A designed minibinder against a Zeimonas thioesterase

An aspartate stands out on a helix of this target, a negative charge among largely nonpolar neighbors. The target is a PaaI family thioesterase from Zeimonas, possibly just one domain of it.

Target sequence: MHLGALWRDLGPGRSELVLDQQPHHSNSLEMAHGGVVMTLLDVAMARAGSTLAEPERGERSVLITIEMKTTFMAPATGKIRAEGRVLRRTSSMAFCEADLFDGHGHLSARASGTFRYLKQRRQ

Starting binder: QEWKEFEIRIVEDEKGELVFKGGEDPDLNFRLLLYLLAQAYAKKSGGSSSSKEAQAAVKRYMKSYADALLKDDPASVEDLIKEVVELIKKLLQ

The predicted pose of the binder on its target:
Amino acid sequence: MHLGALWRDLGPGRSELVLDQQPHHSNSLEMAHGGVVMTLLDVAMARAGSTLAEPERGERSVLITIEMKTTFMAPATGKIRAEGRVLRRTSSMAFCEADLFDGHGHLSARASGTFRYLKQRRQ
Amino acid sequence: QEWKEFEIRIVEDEKGELVFKGGEDPDLNFRLLLYLLAQAYAKKSGGSSSSKEAQAAVKRYMKSYADALLKDDPASVEDLIKEVVELIKKLLQ
């Protein structure tokens, strides 16, 4: 089993993620599964937060998901793409949102979440 | 901005055990492994019941992962990876 991901920074506190695998989605009515949607949005938010990590403050690029909520607005078909963004960063937390767009460019889901930065330690 | 590539794999070793092979970013490794878990639920069965099961499982592993990271316990992260891989295997049987 193999999964490739394409991701990029869209600027400070912003990310984009597309998964590069061979789904059986082409001419199917198969909608993106809710668990899949939630997980992709989590990754997008965590990556957005990671772009604001400050190594000079001893921070790692790894964030902990403290909580998240996903709102499923419409069925998502075709190739899905997620965009994450940091709304606000405090000293140790990032408050993020992410949007999921389906293969037709429609906003199909949105998540919000709270993330915590980790410090570099030991060794 | 440029697209960056990241890759994870689940492969079978010489003993027939499933082994996770990730990239250089441990956080992407685990989060994308949970994406594979969600996909395994979707492939086994669709619908809202499967979706709720997948979300619950992913949230449980996210919590365990957060706890392991807060304790700075890399052995616990490795154990979680093995647990998730075994669950994926069971779902795809």

The binder began with a strand paired to the target's first strand and two helices lying near that aspartate, D42. Structures and outcomes here all came from prediction, and none was measured. Each trial mutated the best binder so far, called the reference.

Trial 1 was R31->H/L34->H/Q39->S, in the binder's first helix. R31 had formed a salt bridge with target D42 and hydrogen bonds with T65 and the L63 backbone; L34 had grazed target T39, and Q39 had hydrogen-bonded to Q21. Predicted affinity fell sharply. No reliable complex emerged, plausibly because histidine lacks arginine's reach and dependable charge.

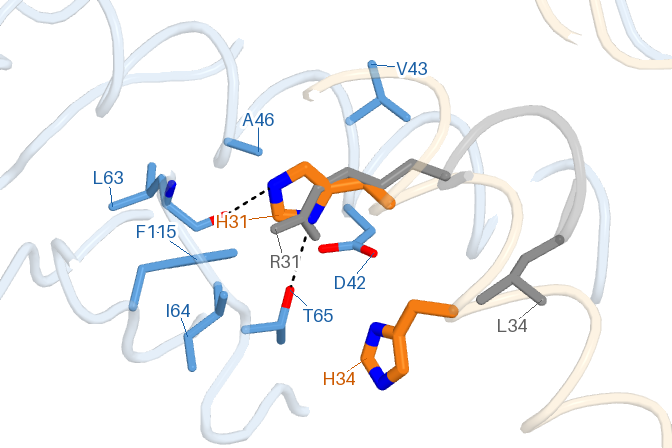
R31->H and L34->H near target D42, L63 and T65, with old side chains gray, new ones orange and target residues blue. Here and below, any dashes link polar atoms that lie close in one sampled model; a bond that most other predictions lack is treated as absent in the text.

Trial 2, V58->I/K59->P/I88->V, changed two second-helix residues resting on target M38 and another touching M1. The modelled interaction got weaker. I58 and P59 met target T65 and I66 instead, and V88 lost steady contact. Proline may have distorted the helix.

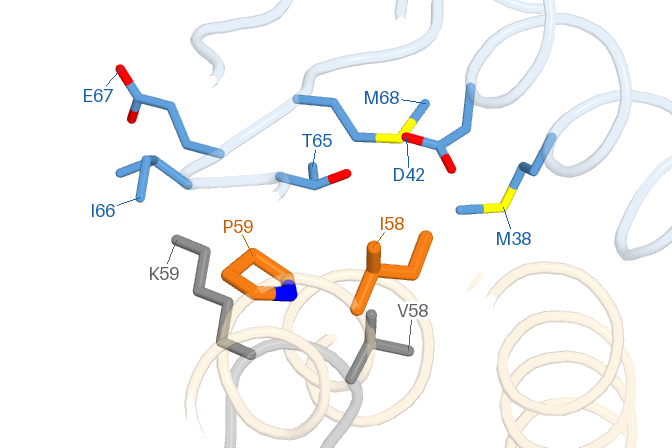
V58->I and K59->P near target M38, T65 and I66, with the old binder laid onto the new pose.

In trial 3, E7->T/I8->V/R9->K altered the binder's strand, where E7 and R9 had contacted target H2 and I8 had paired with L3. Predicted affinity barely moved. T7 gave up the hydrogen bond to H2, but V8 kept the backbone pairing, which probably mattered more.

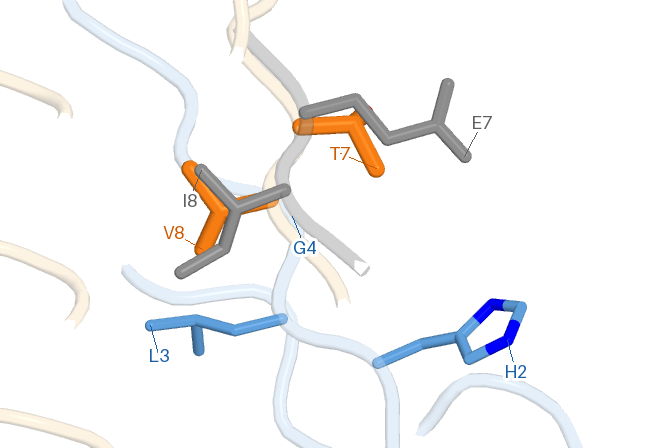
I8->V and E7->T beside target H2, L3 and G4.

Trial 4, K59->R/L69->F, replaced residues lying against target M38 and L118, respectively. This was a poorer predicted binder. R59 found no steady partner, while F69 spread over target R60 to V62 and L118 to Q120. The pose shifted and contacts elsewhere were lost, perhaps to accommodate the ring.

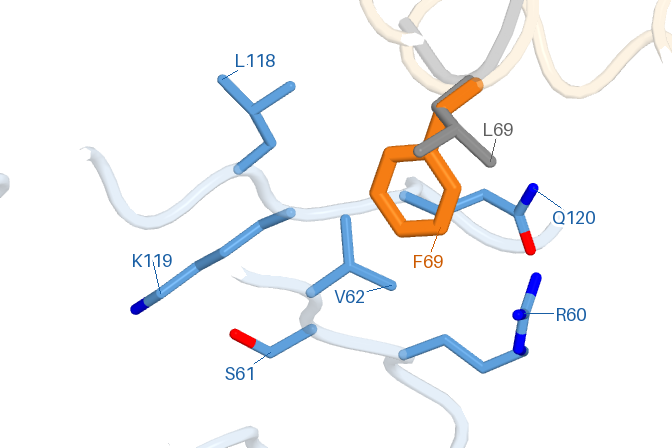
L69->F among target R60, V62, L118 and Q120, with the old binder laid onto the new pose.

Trial 5 combined F6->L/M62->L/A66->M. F6 had paired with the backbone of target A5, M62 had touched D42 and T65, and A66 had touched I64. The set was computed to be unfavorable. L6 added nonpolar contacts and M66 stayed on I64, but L62 hardly reached its partners and strand contacts with target M1 and H2 loosened, possibly outweighing the gains.

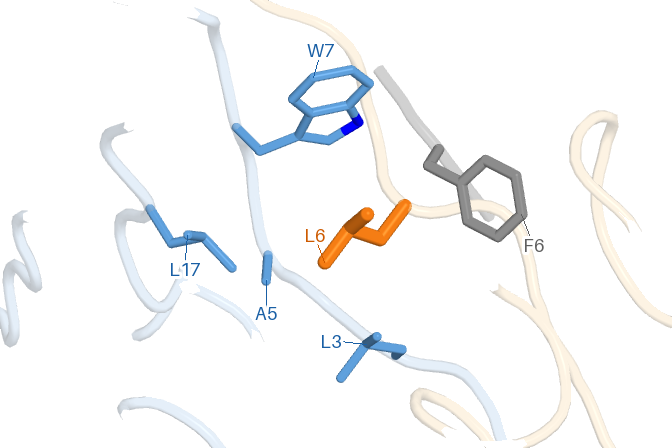
F6->L beside target L3, A5 and W7.

Trial 6, K4->H/F6->Q, changed strand residues paired with target W7 and A5. Predicted affinity rose, and this became the reference. Both backbone pairings survived, and Q6 joined H4 against W7. Polar side chains may suit this strand edge, though neither mutation was tested alone.

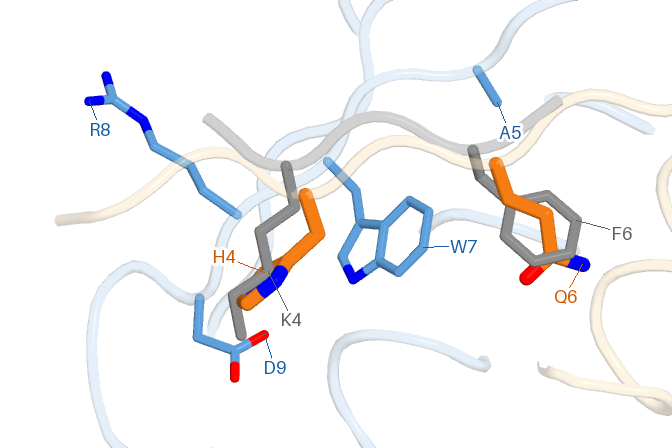
K4->H and F6->Q beside target A5 and W7.

Trial 7 was R9->H/D27->K/D72->P. R9 had touched target H2; D27, in the first helix, had touched V62 and hydrogen-bonded to the L63 backbone; D72, in a loop, had brushed Q120. The variant was less likely to bind, by the model. H9 kept its contact and P72 stayed marginal, but K27 lost the hydrogen bond and approached target R47, suggesting charge repulsion.

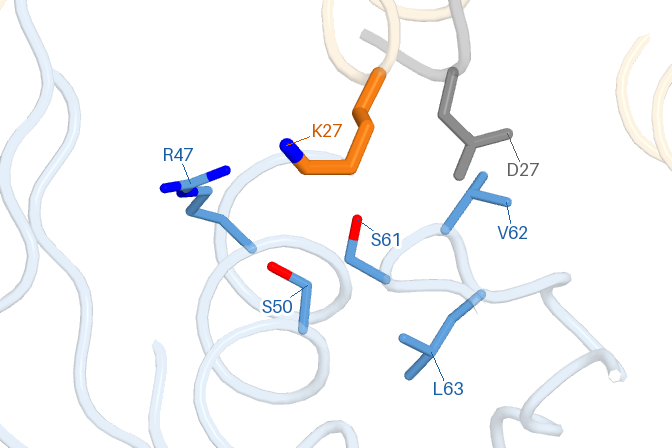
D27->K near target R47, V62 and L63.

Trial 8, D27->E/A38->G, revisited that aspartate and changed a helix alanine lying on target G35 and V36. The modelled interaction got much weaker. E27 kept the charge yet also lost the L63 hydrogen bond, so length may matter. G38 left little contact and may have loosened the helix.

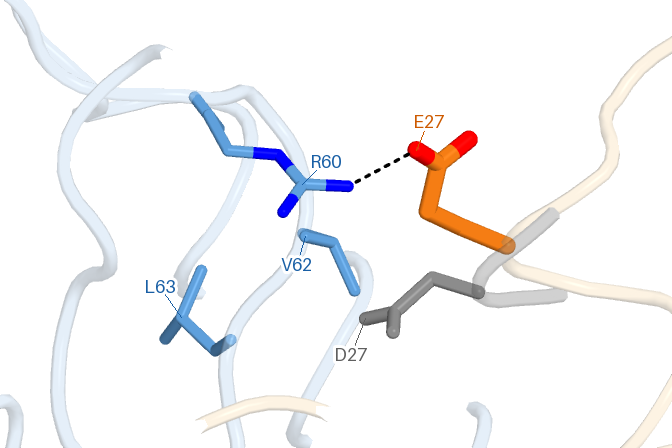
D27->E near target R60, V62 and L63.

For trial 9, I8->T/L28->M/Q39->H replaced residues that had touched target L3, W7 and, faintly, V36. The computed effect was about neutral. T8 retained backbone pairing without side-chain packing, M28 added target V43 and R47, and H39 reached M1. Gains and losses may have cancelled.

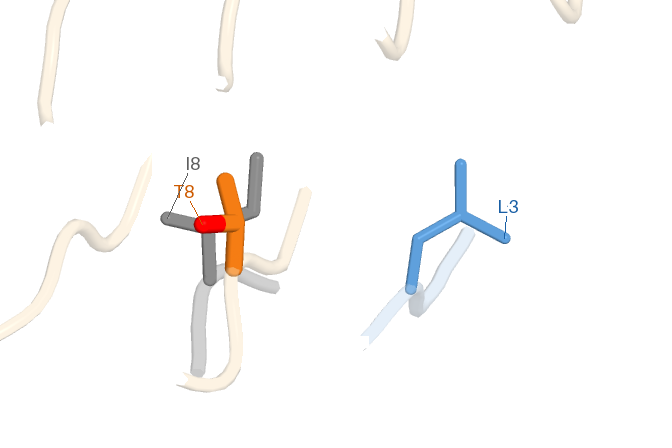
I8->T beside target L3.

Trial 10 was Y35->R/D72->L. Y35, in the first helix, had nestled among target L3, L19, V36, T39 and L40, while D72 had skimmed Q120. The result was a far poorer predicted binder. L72 rested on Q120, and R35 formed a salt bridge with target D42 in a shifted pose. Vacating the largely nonpolar pocket was the likely cost.

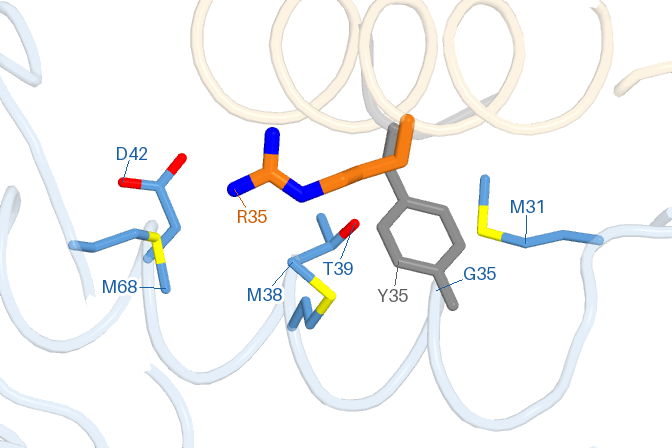
Y35->R near target M31, M38 and D42, with the old binder laid onto the new pose.

Trial 11 brought Q1->G/L34->N/A66->E. Q1 had grazed target R8 and D9, L34 had grazed T39, and A66 had sat on I64. Predicted affinity dropped steeply. G1 gained a backbone bond to D9, N34 remained marginal, and E66 formed a salt bridge with target R116. The new bonds do not explain the drop, though binder L70 lost its contact with I64.

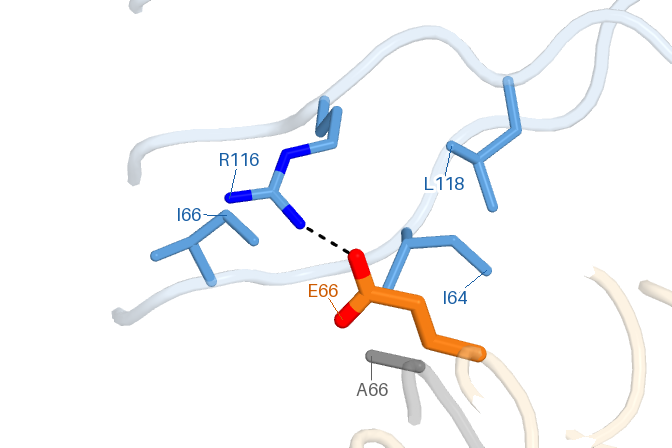
A66->E near target I64 and R116.

Trial 12, Q1->A/I8->V, shortened the terminal residue near target R8 and D9 and the strand residue on L3. The modelled interaction was essentially unchanged. A1 made no lasting contact, and V8 again preserved pairing and packing, suggesting that isoleucine's extra carbon was dispensable.

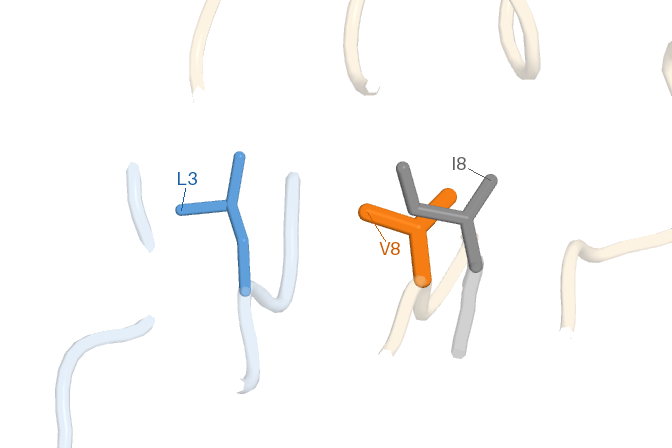
I8->V beside target L3.

Trial 13, R31->E/L32->S/Y35->T, changed the arginine bridging to target D42, a leucine on target L3 and A5, and the pocket tyrosine. The combination was computed to be strongly unfavorable. The binder had no trustworthy placement. Glutamate would be expected to repel D42, and the smaller polar residues to leave nonpolar surface uncovered.

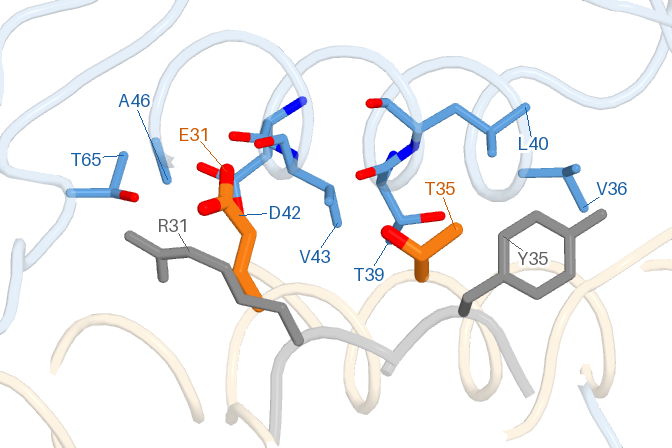
R31->E and Y35->T near target V36, T39 and D42, with the variant laid onto the earlier design's pose.

Trial 14 was D25->Q/R31->K/A54->G. D25, in a loop, had formed a salt bridge with target R47, R31 had linked D42, L63 and T65, and A54 had brushed H33 and G35. Predicted affinity fell. Q25 traded its bridge for contact with target W7, and G54 remained peripheral. K31 kept the D42 bridge but lost the bonds to L63 and T65, hinting that arginine's branched tip supplied more than charge.

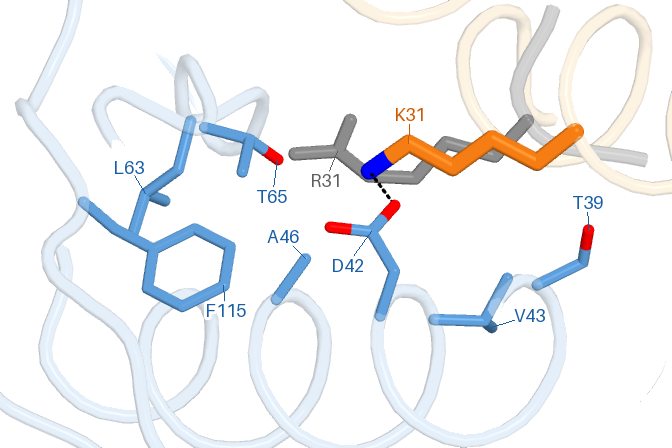
R31->K near target D42, L63 and T65.

Trial 15, Q1->S/L36->A, changed the residue grazing target R8 and D9 and a first-helix leucine lying on M1 and L3. This variant was more likely to bind, by the model, and became the reference. S1 touched R8 and hydrogen-bonded to the D9 backbone, while A36 nearly lost contact. Binder M62 gained target M38 and M68, so the helices may have settled differently; the credit could not be divided.

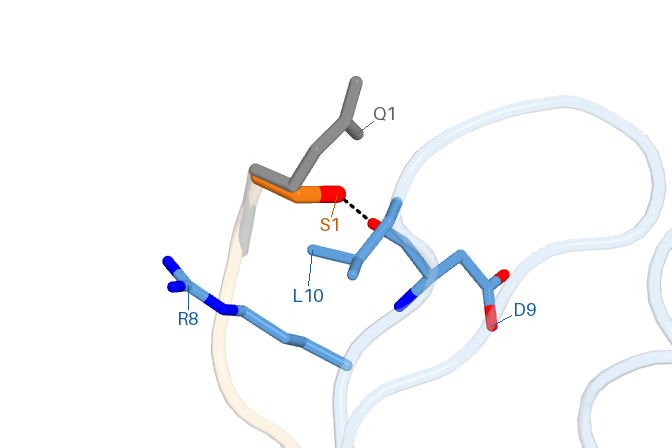
Q1->S beside target R8 and D9.

Trial 16, S1->R/A42->I, replaced that serine and a first-helix alanine resting on target H33. The modelled interaction weakened greatly. R1 lost the D9 hydrogen bond. I42 reached target V36, but binder S50 and S51 lost their bonds to H33, suggesting crowding.

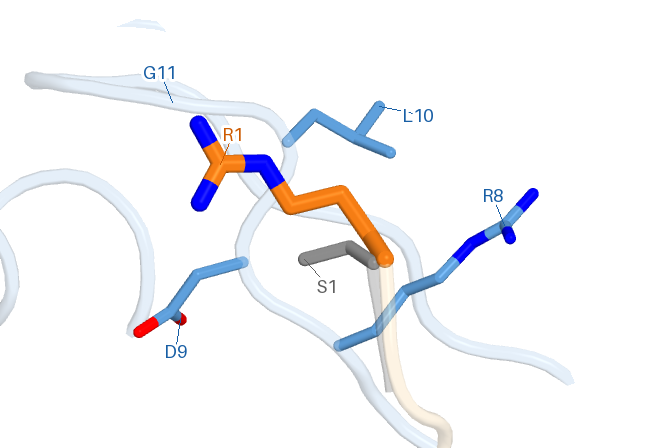
S1->R near target R8 and D9.

Trial 17 was E5->S/E7->T/M62->Q. The strand glutamates had touched target L6 and H2, respectively, and both lay near the acidic D20; M62 had contacted target M38, D42 and M68. This was a better predicted binder and was kept. S5 made only light contact, T7 lay on target L3 and G4, and Q62 hydrogen-bonded to D42 and touched T65. Less repulsion and the new bond could both have helped, although E7->T had earlier been part of a neutral set.

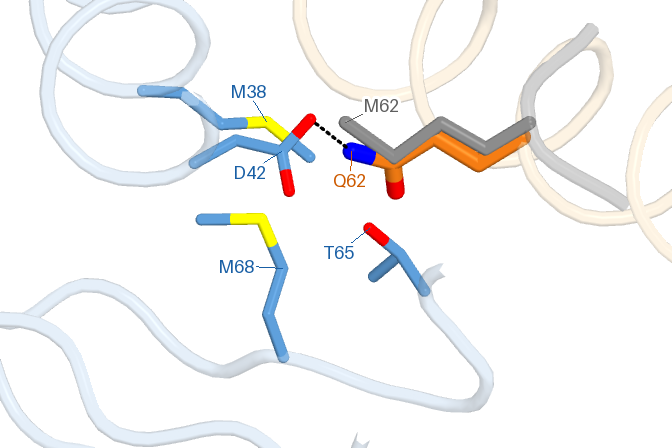
M62->Q near target M38, D42, T65 and M68.

That design was the best overall, a far better predicted binder than the start. It carried Q1->S/K4->H/E5->S/F6->Q/E7->T/L36->A/M62->Q.

Final binder: SEWHSQTIRIVEDEKGELVFKGGEDPDLNFRLLLYALAQAYAKKSGGSSSSKEAQAAVKRYQKSYADALLKDDPASVEDLIKEVVELIKKLLQ

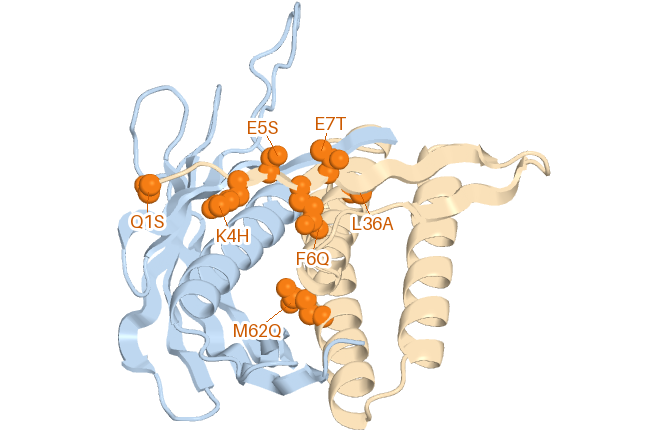
The final complex, with the target pale blue, the binder pale orange and side chains differing from the start as orange spheres.

The predictions favor an arginine at binder position 31, linking target D42, L63 and T65, with glutamine at 62 as a further partner for D42. They favor tyrosine at 35 against target L3, L19 and V36, and aspartates at 25 and 27, near target R47 and V62. The strand at positions 4 to 10 should keep its backbone pairing with target M1 to W7; it accepted several polar side chains and did well without acids near target D20. Small residues appear to suit positions 1, 36, 42 and 66, with serine at 1 and alanine at the others.

The predictions argue against proline or glycine in the contacting helices, added bulk at binder positions 42 and 69, positive charge near target R47, and trading the tyrosine's pocket for a salt bridge. Because mutations came in groups, each single-position preference remains an inference.